Mutating a minibinder against an Ecp2 effector

The starting design was an 87-residue minibinder that lay across a helix, a strand and neighbouring loops of an Ecp2 effector domain protein from Pseudocercospora. All structures and binding outcomes here were computed, and none was measured.

Target: MQLSITTLSAILAALASHPALVAANGCYSGGETWGQVADAGTIAAARETFCNNNAGDFAADQTKSSCANFDSGNSINWSVHINGVGTTLLSSDCVAALTIEINACEHGSEQDHGRFHYKADPNAGKCP

Starting binder: QEPKGYSSPEQIIKNMFTVIKFKELTPDQKANLLLQNAYSLDETGAKLSSKQKKELKEIYKIFKEKYGDHPAFEDFKKIAKKYLKNI

Predicted starting complex, target first:
Amino acid sequence: MQLSITTLSAILAALASHPALVAANGCYSGGETWGQVADAGTIAAARETFCNNNAGDFAADQTKSSCANFDSGNSINWSVHINGVGTTLLSSDCVAALTIEINACEHGSEQDHGRFHYKADPNAGKCP
Amino acid sequence: QEPKGYSSPEQIIKNMFTVIKFKELTPDQKANLLLQNAYSLDETGAKLSSKQKKELKEIYKIFKEKYGDHPAFEDFKKIAKKYLKNI
Repeated sequence: MQLSITTLSAILAALASHPALVAANGCYSGGETWGQVADAGTIAAARETFCNNNAGDFAADQTKSSCANFDSGNSINWSVHINGVGTTLLSSDCVAALTIEINACEHGSEQDHGRFHYKADPNAGKCP
Repeated sequence: QEPKGYSSPEQIIKNMFTVIKFKELTPDQKANLLLQNAYSLDETGAKLSSKQKKELKEIYKIFKEKYGDHPAFEDFKKIAKKYLKNI
């Protein structure tokens, strides 16, 4: 039984409708599962695409995000945010961090890895 | 009342254990993420509790034993030396 999910970070903006009711490990409690979006290889390729497009230089507190559609009719919302002073994100570090956020939690997740905060969020329906 | 954009030392150390145990990561990915978490720990400026120092020492031992030849290890060690004695 996977019961280690508790949030220590009080992310207020998400309490009413966002998976921020998720555990401290960052797992979302609701929404689509990865399997409802695509197979693992397709999701991994999308992760690579996001990281190749969005790594590189970050200004202080910058967020880079995108939404990708899949043949299932569902989507993934990706996000990376730098906490504080800007620096450069290597695409390989982005890939490694998002590998955790994809595979740790069946409904996706968000978590800090180093100075960056990553979100990998499978959703019902297409990107807006 | 901005949500903490930075993890606490406790959460950073927990994340380091998560990285070590994560079967989907390669040794190269693990080493690089451990270093990134060490940079975050260093940026907190926090003093670690005895429990946290013990946990960081265990992570250091694992890093050295499994990934000691990786380029990231020396930078990780430099940071760990700020918290740990005799390493």

The binder's Phe22, Leu25 and Leu33 covered the target helix from Ala96 to Ala104. Ser7 and Asn15 hydrogen-bonded to the target's Asp112, Asn37 to its Gly114 backbone, and Glu43 formed a salt bridge with its Arg115. Each design was compared with the template, the best binder so far, initially this one.

After Lys4 to Arg and Phe22 to Val, the binder was predicted to hold on more loosely. Arg4 gained a salt bridge to the target's Glu110, but Glu43 stopped packing on Arg115. The loop residue Phe22 had covered the target's Ile100, Asn103 and Ala104, whereas the smaller valine reached only Ile100.

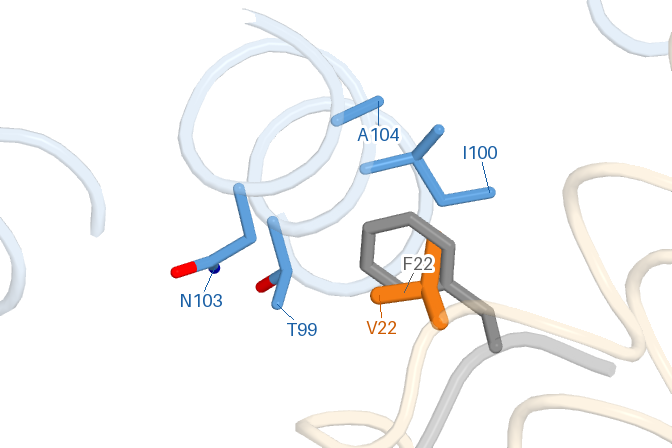
Phe22 to Val near Ile100, Asn103 and Ala104, with the old side chain gray, the new one orange and target residues blue. Here and below, any dashes link polar atoms that lie close in one sampled model; the discussion ignores those that don't recur across predictions.

The design with Gln1 to Ile, Glu24 to Gln and Glu43 to Gln behaved as a weaker binder in the prediction. Position 1 still made no steady contact, and 24 still touched the target's Asn103. The likeliest cost lay in the binder's second helix, where neutral Gln43 replaced the salt bridge to Arg115 with a hydrogen bond.

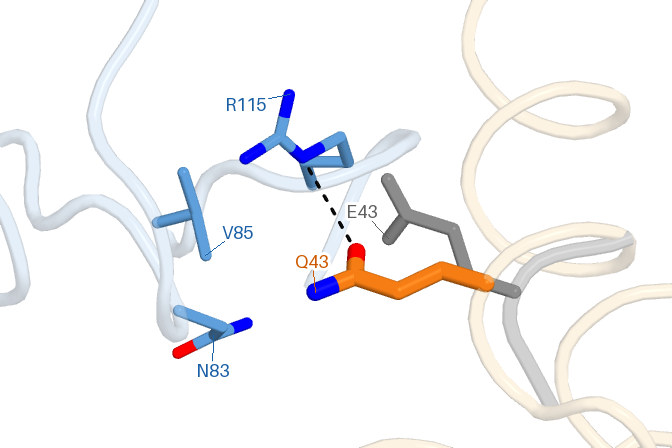
Glu43 to Gln beside the target's Arg115.

Introducing Ser7 to Arg and Leu33 to Met severely impaired predicted binding. The binder shifted, and Arg7, in the opening loop, lost serine's hydrogen bond to the target's Asp112 despite its complementary charge. Met33 kept leucine's contacts and added the target's His113.

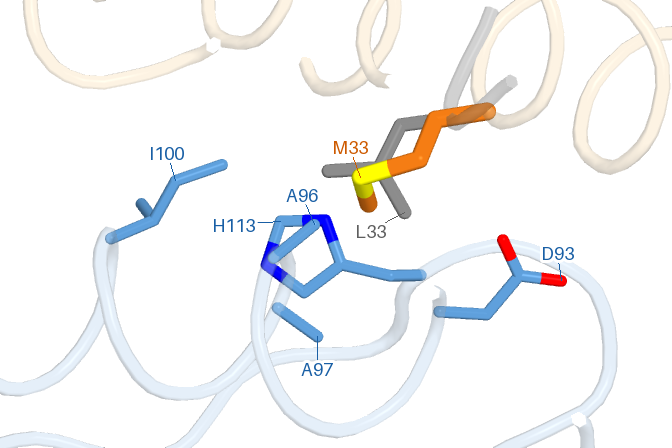
Leu33 to Met near the target's Ala96, Ala97 and His113.

With Pro3 to Leu and Tyr6 to Glu, the modelled grip loosened. Position 3 stayed free of steady contacts, and Glu6 rested on the target's Asn83 as tyrosine had, so the contacts did not explain the loss.

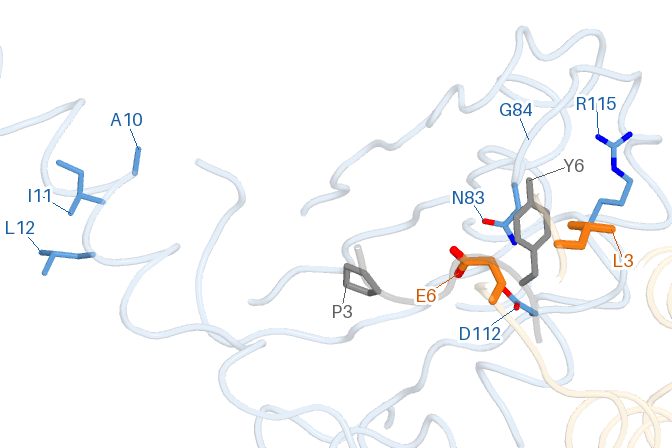
Tyr6 to Glu and Pro3 to Leu, with the target's Asn83 and Asp112.

Glu24 to Leu with Gln29 to Met gave a binder predicted to be about equivalent to the template, which was kept. The new side chains met the same target residues, Asn103 and Ala96 respectively, suggesting that neither contact needed a polar group.

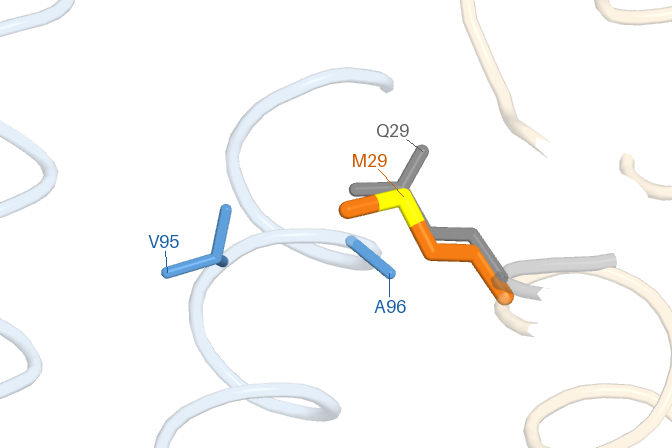
Gln29 to Met beside the target's Val95 and Ala96.

Gly5 to Ser and Leu25 to Ala greatly weakened predicted binding, leaving no reliable placement on the target. Gly5 had only grazed the target's Asn83, while Leu25 had nestled against Ala96, Thr99 and Ile100. Alanine was probably too short to cover that largely nonpolar patch.

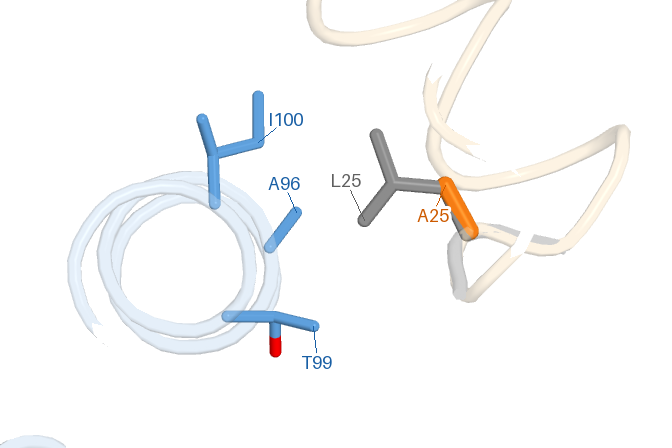
Leu25 to Ala, overlaid on the template's pose, with the target's Ala96, Thr99 and Ile100.

After Asn15 to Met, Gln36 to Asn and Ser40 to Ala, the binder was predicted to hold on more tightly. Met15, in the first helix, traded a hydrogen bond to the target's Asp112 backbone for packing across Gln111 and His113. Asn36 hydrogen-bonded to the target's Asp93, which glutamine had only brushed, and Ala40 stayed against Gly114. Any of these could have helped, and all three entered the template.

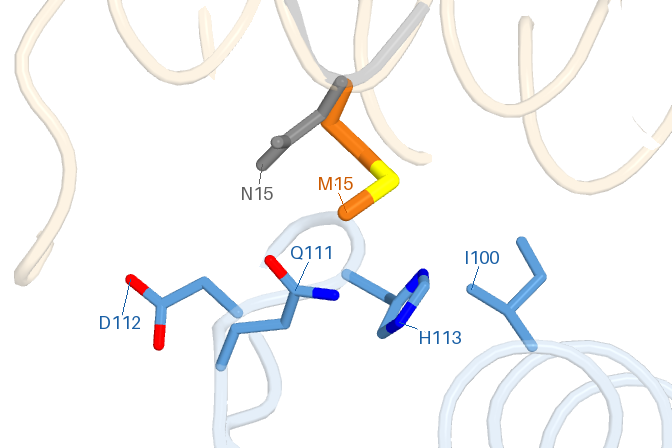
Asn15 to Met beside the target's Gln111, Asp112 and His113.

The design with Gly5 to Ala, Leu25 to Trp and Asn36 to Glu was computed to be a much poorer binder. Ala5 made little contact. Bulky Trp25 lost the target's Thr99, and the binder shifted, pulling Phe22 off Asn103 and Ala104. Glu36 gained a salt bridge to the target's Arg115, but put a negative charge beside Asp93, where repulsion probably replaced the hydrogen bond.

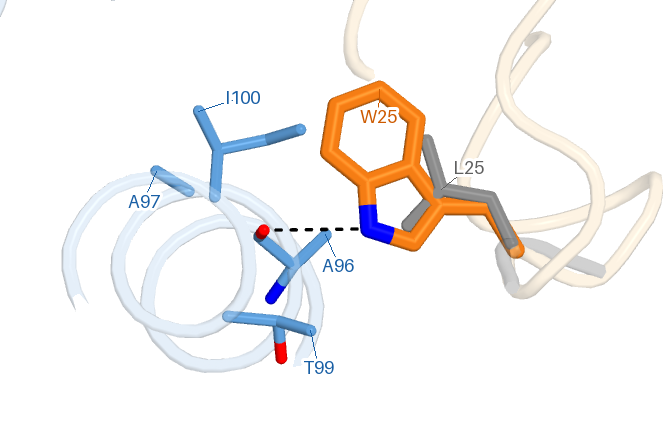
Leu25 to Trp near the target's Ala96 and Ile100, with the template overlaid on the new pose.

When introduced together, Phe22 to Arg and Ala40 to Asn sharply impaired predicted binding, and no dependable pose emerged. Arginine would bring charge to the target's hydrophobic Ile100, while asparagine might crowd its Gly114.

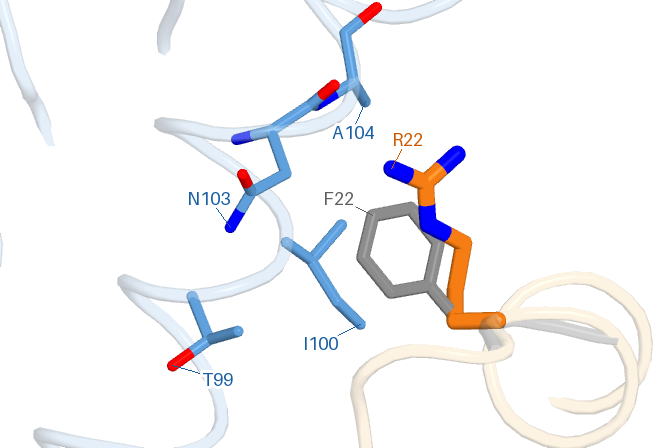
Phe22 to Arg, overlaid on the template's pose, with the target's Ile100, Asn103 and Ala104.

With Glu24 to His, Asn37 to Tyr and Ala40 to Leu, the predicted hold was far looser, and the binder could not be placed with confidence. Glu24 had touched the target's Asn103, while Asn37 and Ala40 had both met Gly114. Enlarging those two may have kept the second helix from approaching the target's backbone.

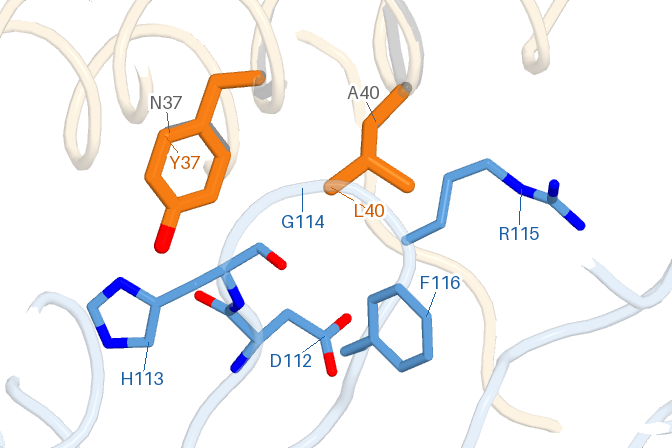
Asn37 to Tyr and Ala40 to Leu, overlaid on the template's pose, around the target's Gly114.

Pro3 to Tyr, Tyr6 to Asn and Met15 back to Asn made a weaker predicted binder. Tyr3 reached the target's His117, but Asn6 only skimmed Asn83, and Glu43 lost its salt bridge. Asn15 recovered its backbone hydrogen bond at the expense of packing on the target's Gln111 and His113, hinting that the packing was worth more.

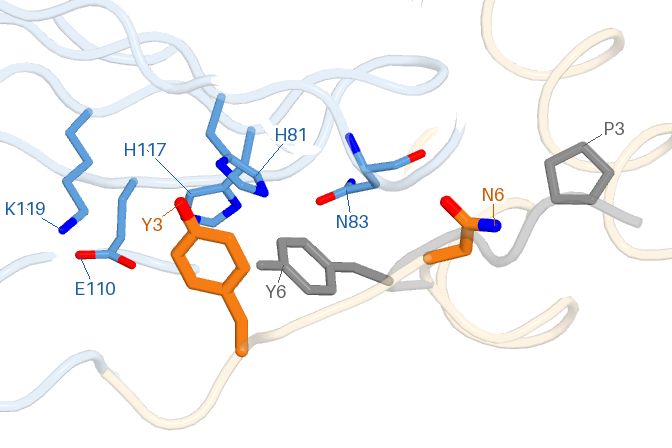
Pro3 to Tyr and Tyr6 to Asn near the target's Asn83 and His117, with the template overlaid on the new pose.

Introducing Lys4 to Arg, Lys14 to Leu and Phe22 to Tyr reduced predicted binding. Arg4 made no steady contact, and in a shifted pose Leu14 met Val22 of the target. The binder's Tyr22 kept Ile100 and hydrogen-bonded to Asn103 but lost Ala104, while Leu25 left Thr99. The added hydroxyl may have unsettled the fit along the target helix.

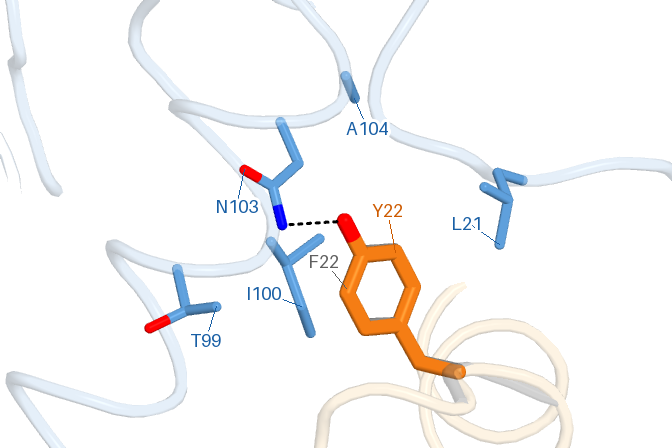
Phe22 to Tyr near the target's Ile100 and Asn103, with the template overlaid on the new pose.

After Lys4 to Ala and Ala40 to Leu, the binder was expected to hold on much more loosely. Position 4 gave up only a glancing contact with the target's Asn83, and Leu40 still lay on Gly114. The contacts explained little, though glycine, lacking a side chain, lets a helix come close, and leucine may have hindered that.

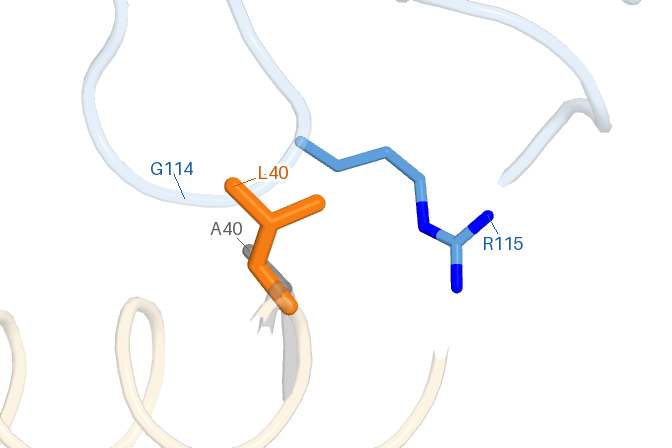
Ala40 to Leu beside the target's Gly114 and Arg115.

The design with Tyr6 to Thr, Thr18 to Val and Leu25 to Phe was predicted to be a far weaker binder, with no trustworthy pose. Tyr6 had rested on the target's Asn83, and Thr18 had grazed Ile100. Position 25 had now fared badly with smaller and larger side chains, suggesting a need for leucine's shape, although other mutations always accompanied them.

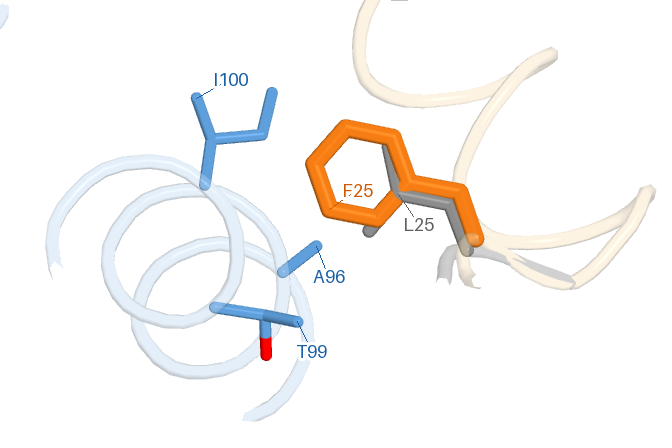
Leu25 to Phe, overlaid on the template's pose, with the target's Ala96, Thr99 and Ile100.

Together, Tyr6 to Gly and Glu43 to Asp improved predicted binding, and both joined the template. Gly6 gave up tyrosine's packing on the target's Asn83, which was evidently dispensable. The shorter Asp43 kept the salt bridge to Arg115 without packing against it, and the binder's Tyr39 took up that packing. The gain could not be assigned to either mutation alone.

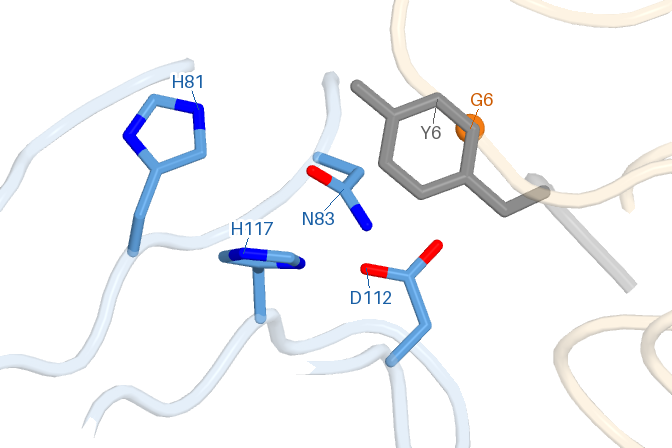
Tyr6 to Gly near the target's Asn83 and Asp112.

With Met15 to Tyr and Asp43 to Gln, the computed grip was much looser. Tyr15 hydrogen-bonded to the target's Gln111 but lost His113, and Phe22 slipped off Ala104. Gln43 hydrogen-bonded to the target's Arg115 and Asn83 backbone, yet once again removing the charge went with a poorer result.

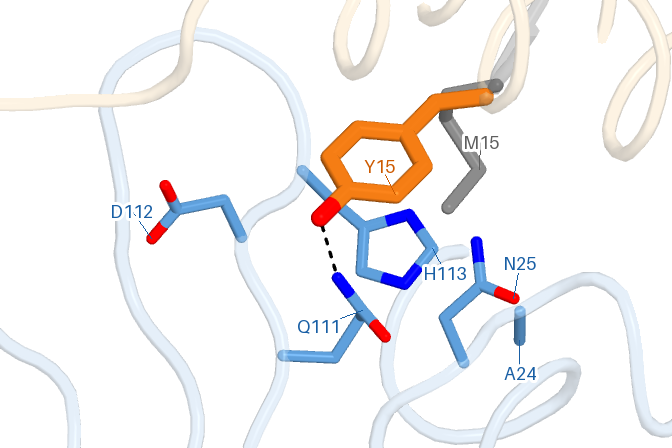
Met15 to Tyr beside the target's Gln111, Asp112 and His113.

Asn36 to Trp with Ala40 to Tyr yielded a weaker binder in the model. Trp36 still hydrogen-bonded to the target's Asp93 and added Thr87 and Phe116, while Tyr40 spread from Gly114 onto Asp112 and Arg115. However, the binder shifted and Tyr39 left Arg115, suggesting that the rings fitted only by disturbing the rest of the interface.

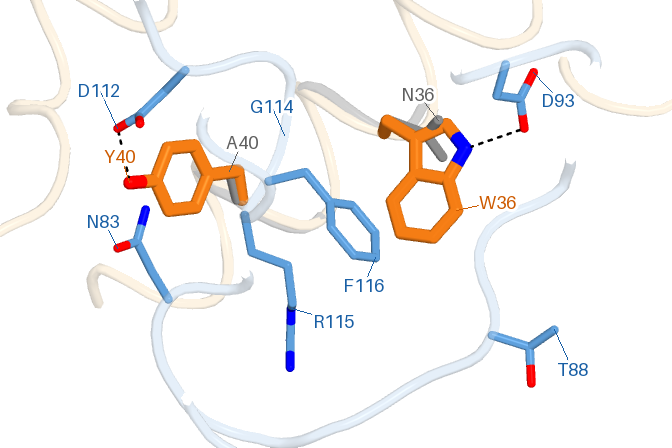
Asn36 to Trp and Ala40 to Tyr near the target's Asp93 and Gly114, with the template overlaid on the new pose.

The best design overall carried Tyr6 to Gly, Asn15 to Met, Gln36 to Asn, Ser40 to Ala and Glu43 to Asp. It was predicted to bind far better than the start, with a confidently modelled interface.

Final binder: QEPKGGSSPEQIIKMMFTVIKFKELTPDQKANLLLNNAYALDDTGAKLSSKQKKELKEIYKIFKEKYGDHPAFEDFKKIAKKYLKNI

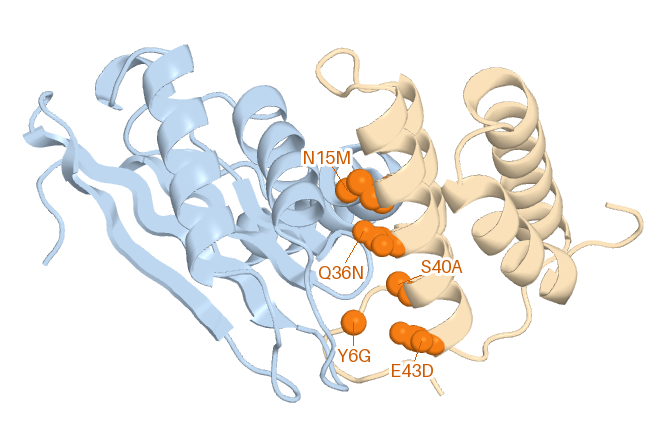
The final complex, with the target pale blue, the binder pale orange and side chains that differ from the start as orange spheres.

Because mutations came in groups, the preferences at each position remain inferences. Against the target helix, the predictions favored hydrophobic side chains of the original shape: Phe22, Leu25 and Leu33 over Ala96, Ala97 and Ile100. Binder positions 24 and 29 tolerated polar or nonpolar residues.

Elsewhere, they favored flexible Met15 across the target's Gln111 and His113, and compact hydrogen-bonding residues: Ser7 for Asp112, Asn36 for Asp93 and Asn37 for the Gly114 backbone. The target's Arg115 was best met by an acid at 43, with Tyr39 alongside, and its Gly114 by a small residue at 40. The predictions argued against resizing 22 or 25, adding bulk opposite Gly114, placing an acid beside Asp93 and neutralizing 43.